The starting design was a 74-residue helical minibinder directed at a NIPSNAP domain-containing protein from Paenibacillaceae.

Target: MKGRGAMFKCFVEYRIASEHCSAYTQWMKARLVDNPHVHLYEGTEQPGLYVEVWEAATEGAAEQMKKERCDERSAWHEMTCWVPGGPSKVHAWIFRAV

Starting design: GILEKMKEFYEKVKNEPELLADPDAFREGLHDLFREMMKETEGMSEETRRRYHRLFDEFRKEMYELRDEYKANQ

The binder laid its third and fourth helices across a mostly helical site. Its F34, M38 and H53 packed around target W27, its R54 and D57 paired with target D34 and R31, and its R60 reached the target loop from E72 to S74. Residues below are the binder's unless marked as the target's.

Nothing was measured in a lab: all structures were predicted, and a model's computed interface score decided each outcome. Each mutant was built on the running best and compared with it.

## Mutant 1

In E42R+H53N+D68N, the original E42 grazed target Q26, H53 packed on target W27, and D68 formed a salt bridge with target R73. The mutant ranked far worse. All three new side chains made only glancing contact, so weaker tryptophan packing and the lost charge pair were plausible costs.

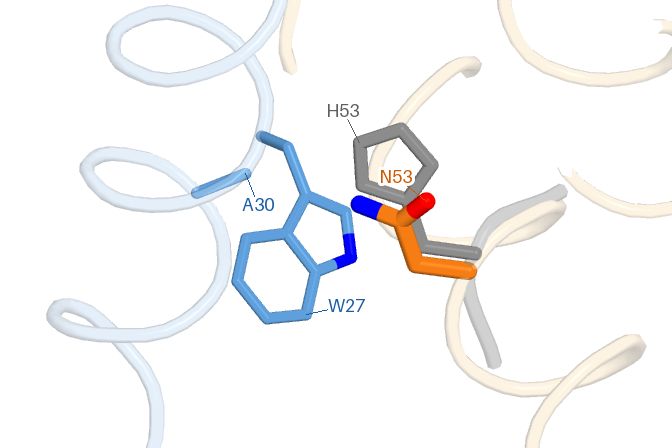
H53N beside target W27 and A30, with the old side chain gray, the new one orange and target residues blue. The close-ups each come from a single predicted structure, whose polar contacts are dashed; the description keeps to bonds found in a majority of the models.

## Mutant 2

F34M+R51A+L55R changed a phenylalanine lying against target W27, E78, C81 and W82, and two residues without steady target contact. The calculation favored it, making it the running best. M34 kept those contacts except target C81, while R27 gained target T80, C81 and P87. Flexible methionine may have let the helix settle differently, though no mutation was isolated.

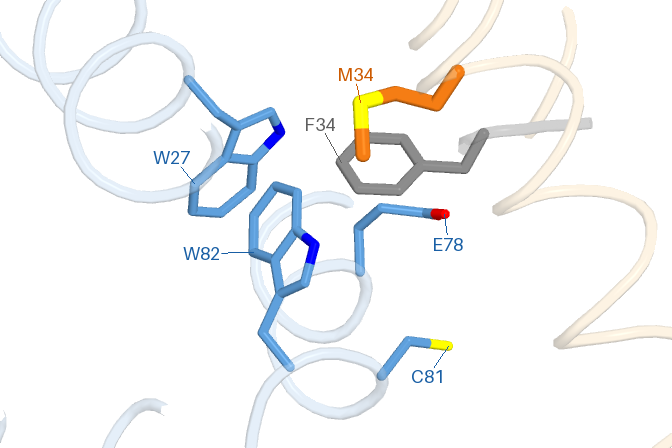
F34M among target W27, E78, C81 and W82.

## Mutant 3

Next came R27E+R60K+Y64N. R27 had hydrogen-bonded to target T80, and Y64 had packed on target E72 and R73. R60 had bonded to the target's loop backbone and paired with target E78. By the score, the mutant was far inferior. No reliable pose emerged, but lysine would probably struggle to reproduce arginine's spread of hydrogen bonds.

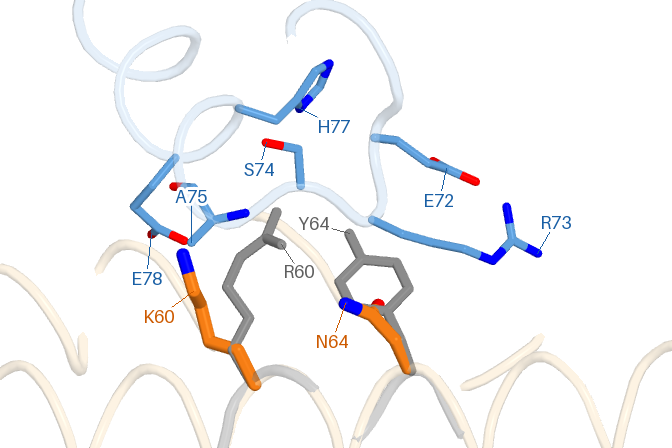
R60K and Y64N near target E72, R73 and E78, overlaid on the earlier pose.

## Mutant 4

R54K+D57Y+R67N replaced the salt-bridge partners of target D34, R31 and E72, respectively. It ranked worse. The pose shifted, K54 and N67 found no steady partner, and Y57 lay on target S74 and A75. That packing apparently did not repay three lost charge pairs.

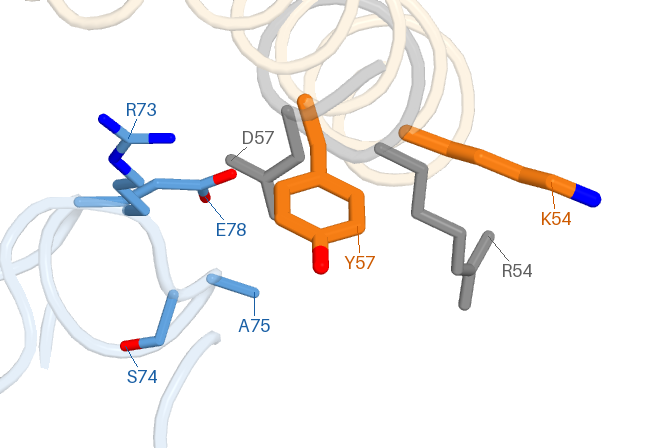
D57Y and R54K with target R73, S74, A75 and E78, the old binder overlaid on the new pose.

## Mutant 5

M34H+R60L altered the methionine on target W27, E78 and W82, along with the loop-binding arginine. The calculation strongly disfavored it. H34 lost target W27, and L60 kept only target A75. Leucine's side chain cannot donate hydrogen bonds, which likely left the loop unanchored.

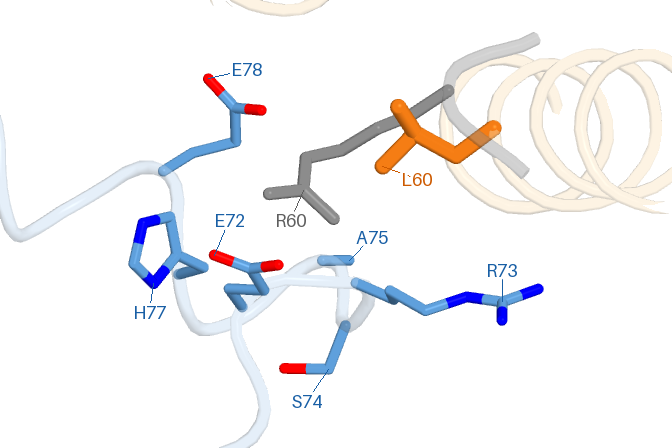
R60L beside target E72 to A75, H77 and E78.

## Mutant 6

Before E46W+Y64W, E46 paired with target K29 and Y64 rested on target E72 and R73. The result was inferior by the score. W64 touched the same residues, while W46 packed on target K29 and A30 without a salt bridge, suggesting that bulk was a poor substitute for charge.

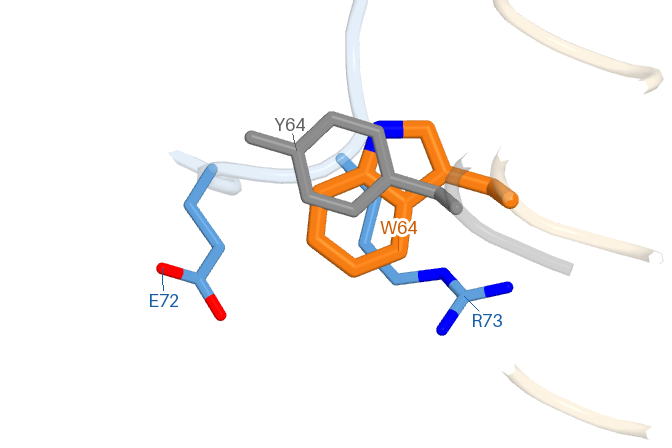
Y64W against target E72 and R73.

## Mutant 7

E42A+H53I changed a glutamate with no steady contact and a histidine on target W27 and A30. This mutant ranked better and became the running best. I53 packed on target W27, A42 made a backbone hydrogen bond to target Q26, and M38 regained target W82, although R27 lost its recent contacts. Nonpolar isoleucine plausibly suited the tryptophan's face, and small alanine may have allowed a closer approach.

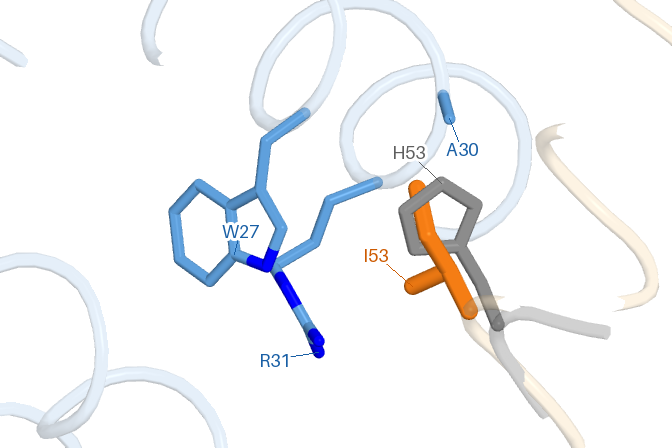
H53I near target W27, A30 and R31.

## Mutant 8

E46R+I53V reversed the charge paired with target K29 and shortened the side chain on target W27. It was disfavored by the calculation. V53 still packed on target W27 and added target A30, but R46 had no steady contact and A42's hydrogen bond disappeared. Placing arginine opposite lysine was a likely cost.

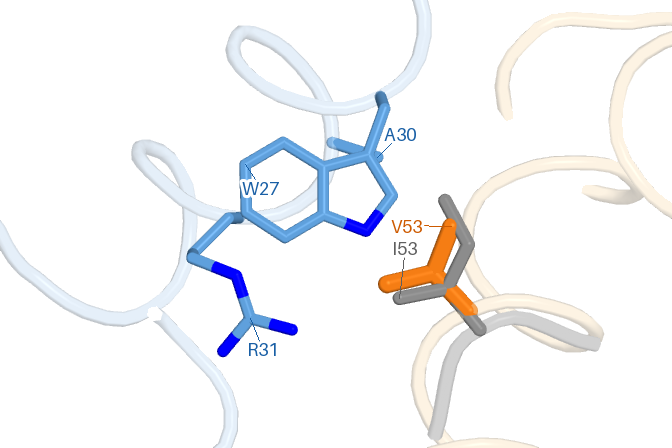
I53V near target W27, A30 and R31.

## Mutant 9

R50L+F56W replaced an arginine lying across target A30 and V33 and a phenylalanine on target E78. The pair ranked far worse. Both replacements kept those contacts, yet the hydrogen bonds from H31 to target E78 and from A42 to target Q26 vanished. The changed shapes may have disturbed the wider fit.

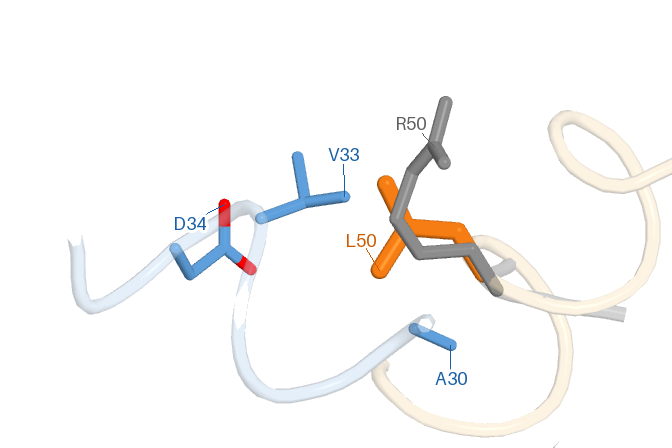
R50L beside target A30, V33 and D34.

## Mutant 10

In R35L+R49H+R54Y, R35 had brushed target C81 and W82, R49 had packed on target Q26, and R54 had paired with target D34. The score was essentially unchanged, and the running best stayed. L35 packed on target W82, H49 kept target Q26, and Y54 hydrogen-bonded to target D34, perhaps standing in for the salt bridge.

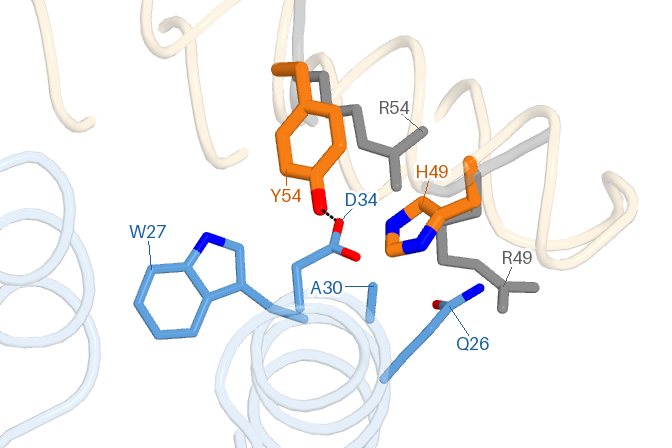
R49H and R54Y with target Q26, W27, A30 and D34.

## Mutant 11

A42M+R49Y+R60V changed two residues touching target Q26 and the arginine holding the target's loop and E78. It proved far inferior by the score. Y49 spread onto target W27 and A30, but M42 lost contact and V60 only skimmed target R73 and E78. Losing arginine's polar network probably outweighed the added packing.

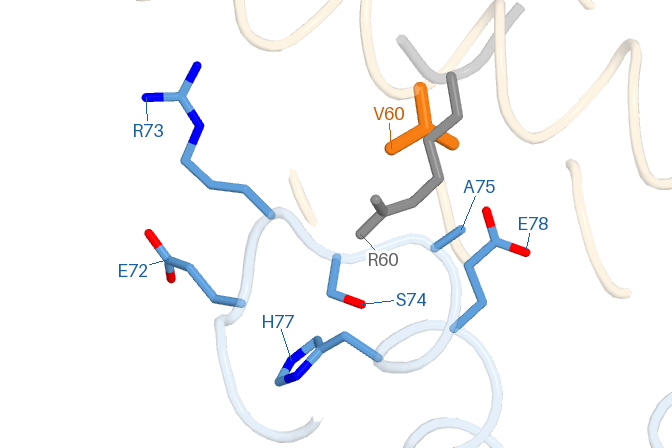
R60V beside target E72 to A75, H77 and E78.

## Mutant 12

E46L+Y64R removed the salt-bridge partner of target K29 and the ring resting on target R73. The calculation disfavored it heavily. The model could not place the binder with confidence, so any explanation is tentative: leucine offers no charge, and R64 might repel target R73.

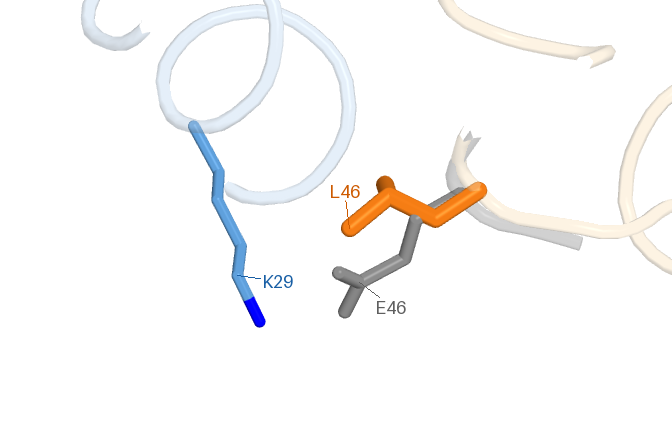
E46L near target K29, overlaid on the earlier pose.

## Mutant 13

Ahead of R35Y+R50Y+R67E, R50 packed on target A30 and V33, while R35 brushed target C81 and W82, and R67 brushed target E72. The mutant ranked far worse. Y50 added a hydrogen bond to target D34, E67 paired with target R73, and Y35 made little contact. A42, F56 and D57 each lost an interaction, but the contacts did not clearly explain so large a drop.

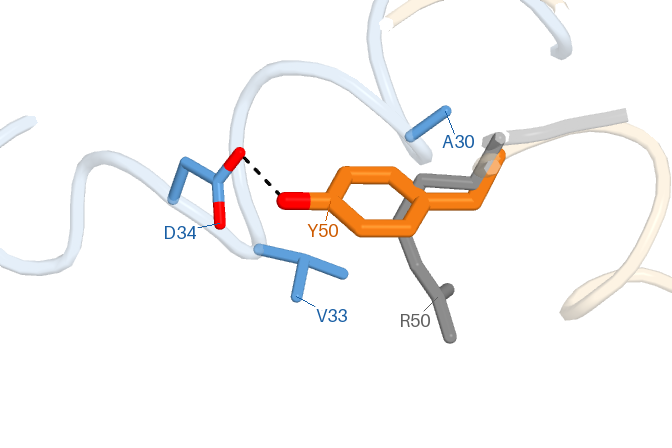
R50Y beside target A30, V33 and D34.

## Mutant 14

P23R+E46D replaced a proline without steady target contact and shortened the acid paired with target K29. Superior by the score, it became the running best. R23 packed against target E72 and formed a salt bridge with it, while D46 preserved the pairing with target K29. Adding a charge pair without giving one up may explain the gain.

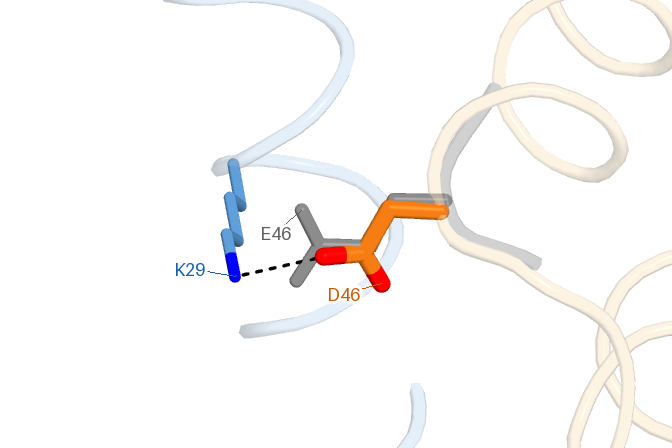
E46D facing target K29.

## Mutant 15

R23Q+D46W+D57E altered the salt-bridge partners of target E72, K29 and R31, respectively. The calculation strongly disfavored the combination. E57 kept its bridge, but Q23 only hydrogen-bonded to target E72, and W46 packed on target K29, A30 and V33. Two lost charge pairs, along with H31's lost hold on target E78, probably contributed.

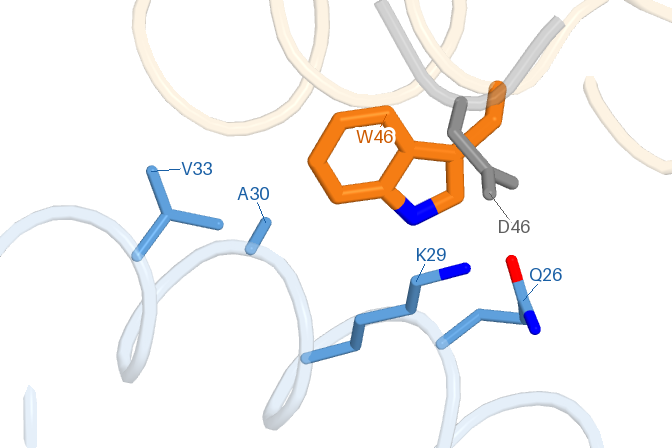
D46W among target Q26, K29, A30 and V33.

## Mutant 16

R27N+H31W+F56Y changed an arginine now paired with target E72, a histidine bonded to target E78 and packed on target C81, and the phenylalanine on target E78. It ranked worse. N27 scarcely reached target E72, and W31 kept only target C81. A new hydrogen bond from Y56 to target E78 apparently failed to compensate.

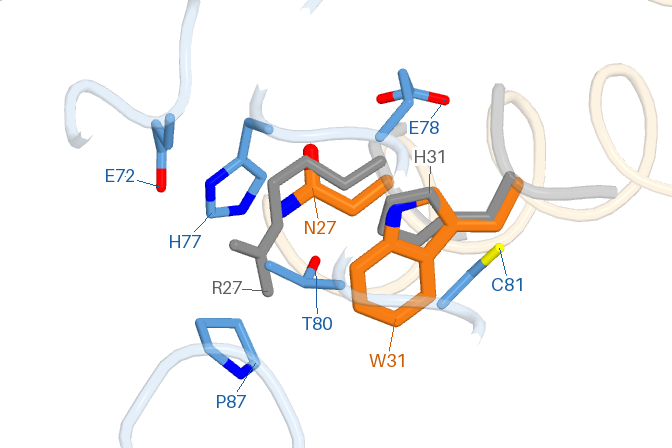
H31W and R27N with target E72, E78, T80 and C81.

## Mutant 17

R54E+D57H+R60A replaced the partners of target D34 and R31, plus the arginine bonded to the target's loop and E78. The score marked it as far inferior. No dependable pose was found, plausibly because three polar anchors went at once and E54 would face another acid.

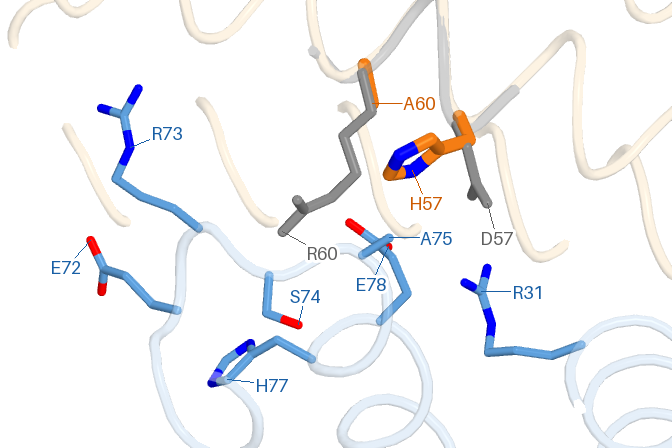
R60A and D57H near target R31, the E72 to S74 loop and E78, overlaid on the earlier pose.

## What the predictions favor

The best design overall was mutant 14, carrying P23R+F34M+E42A+E46D+R51A+H53I+L55R. It ranked far better than the start, with a confidently predicted interface.

Final design: GILEKMKEFYEKVKNEPELLADRDAFREGLHDLMREMMKETAGMSDETRRAYIRRFDEFRKEMYELRDEYKANQ

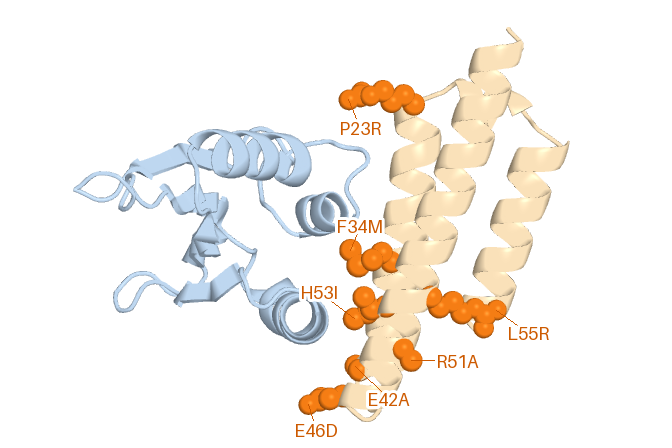
The final complex, with the target pale blue, the binder pale orange and side chains changed from the start as orange spheres.

Because mutations came in groups, individual roles remain inferences. The predictions favor a nonpolar center, with M34, M38 and I53 covering target W27 and W82, and a small residue at 42 near target Q26. Around it they favor matched charges: R23 and R27 for target E72, an acid at 46 for target K29, D57 for target R31, and D68 for target R73. Position 54 appears to need a partner for target D34, whether arginine or possibly tyrosine.

The clearest preference is for R60, which holds the target's loop backbone and E78; every mutant replacing it ranked far worse. The predictions also favor keeping H31 and F56 on target E78, R50 across target A30 and V33, and Y64 on target R73. They argue against facing like charges together, trading salt bridges for bulk, or placing a small polar side chain against target W27.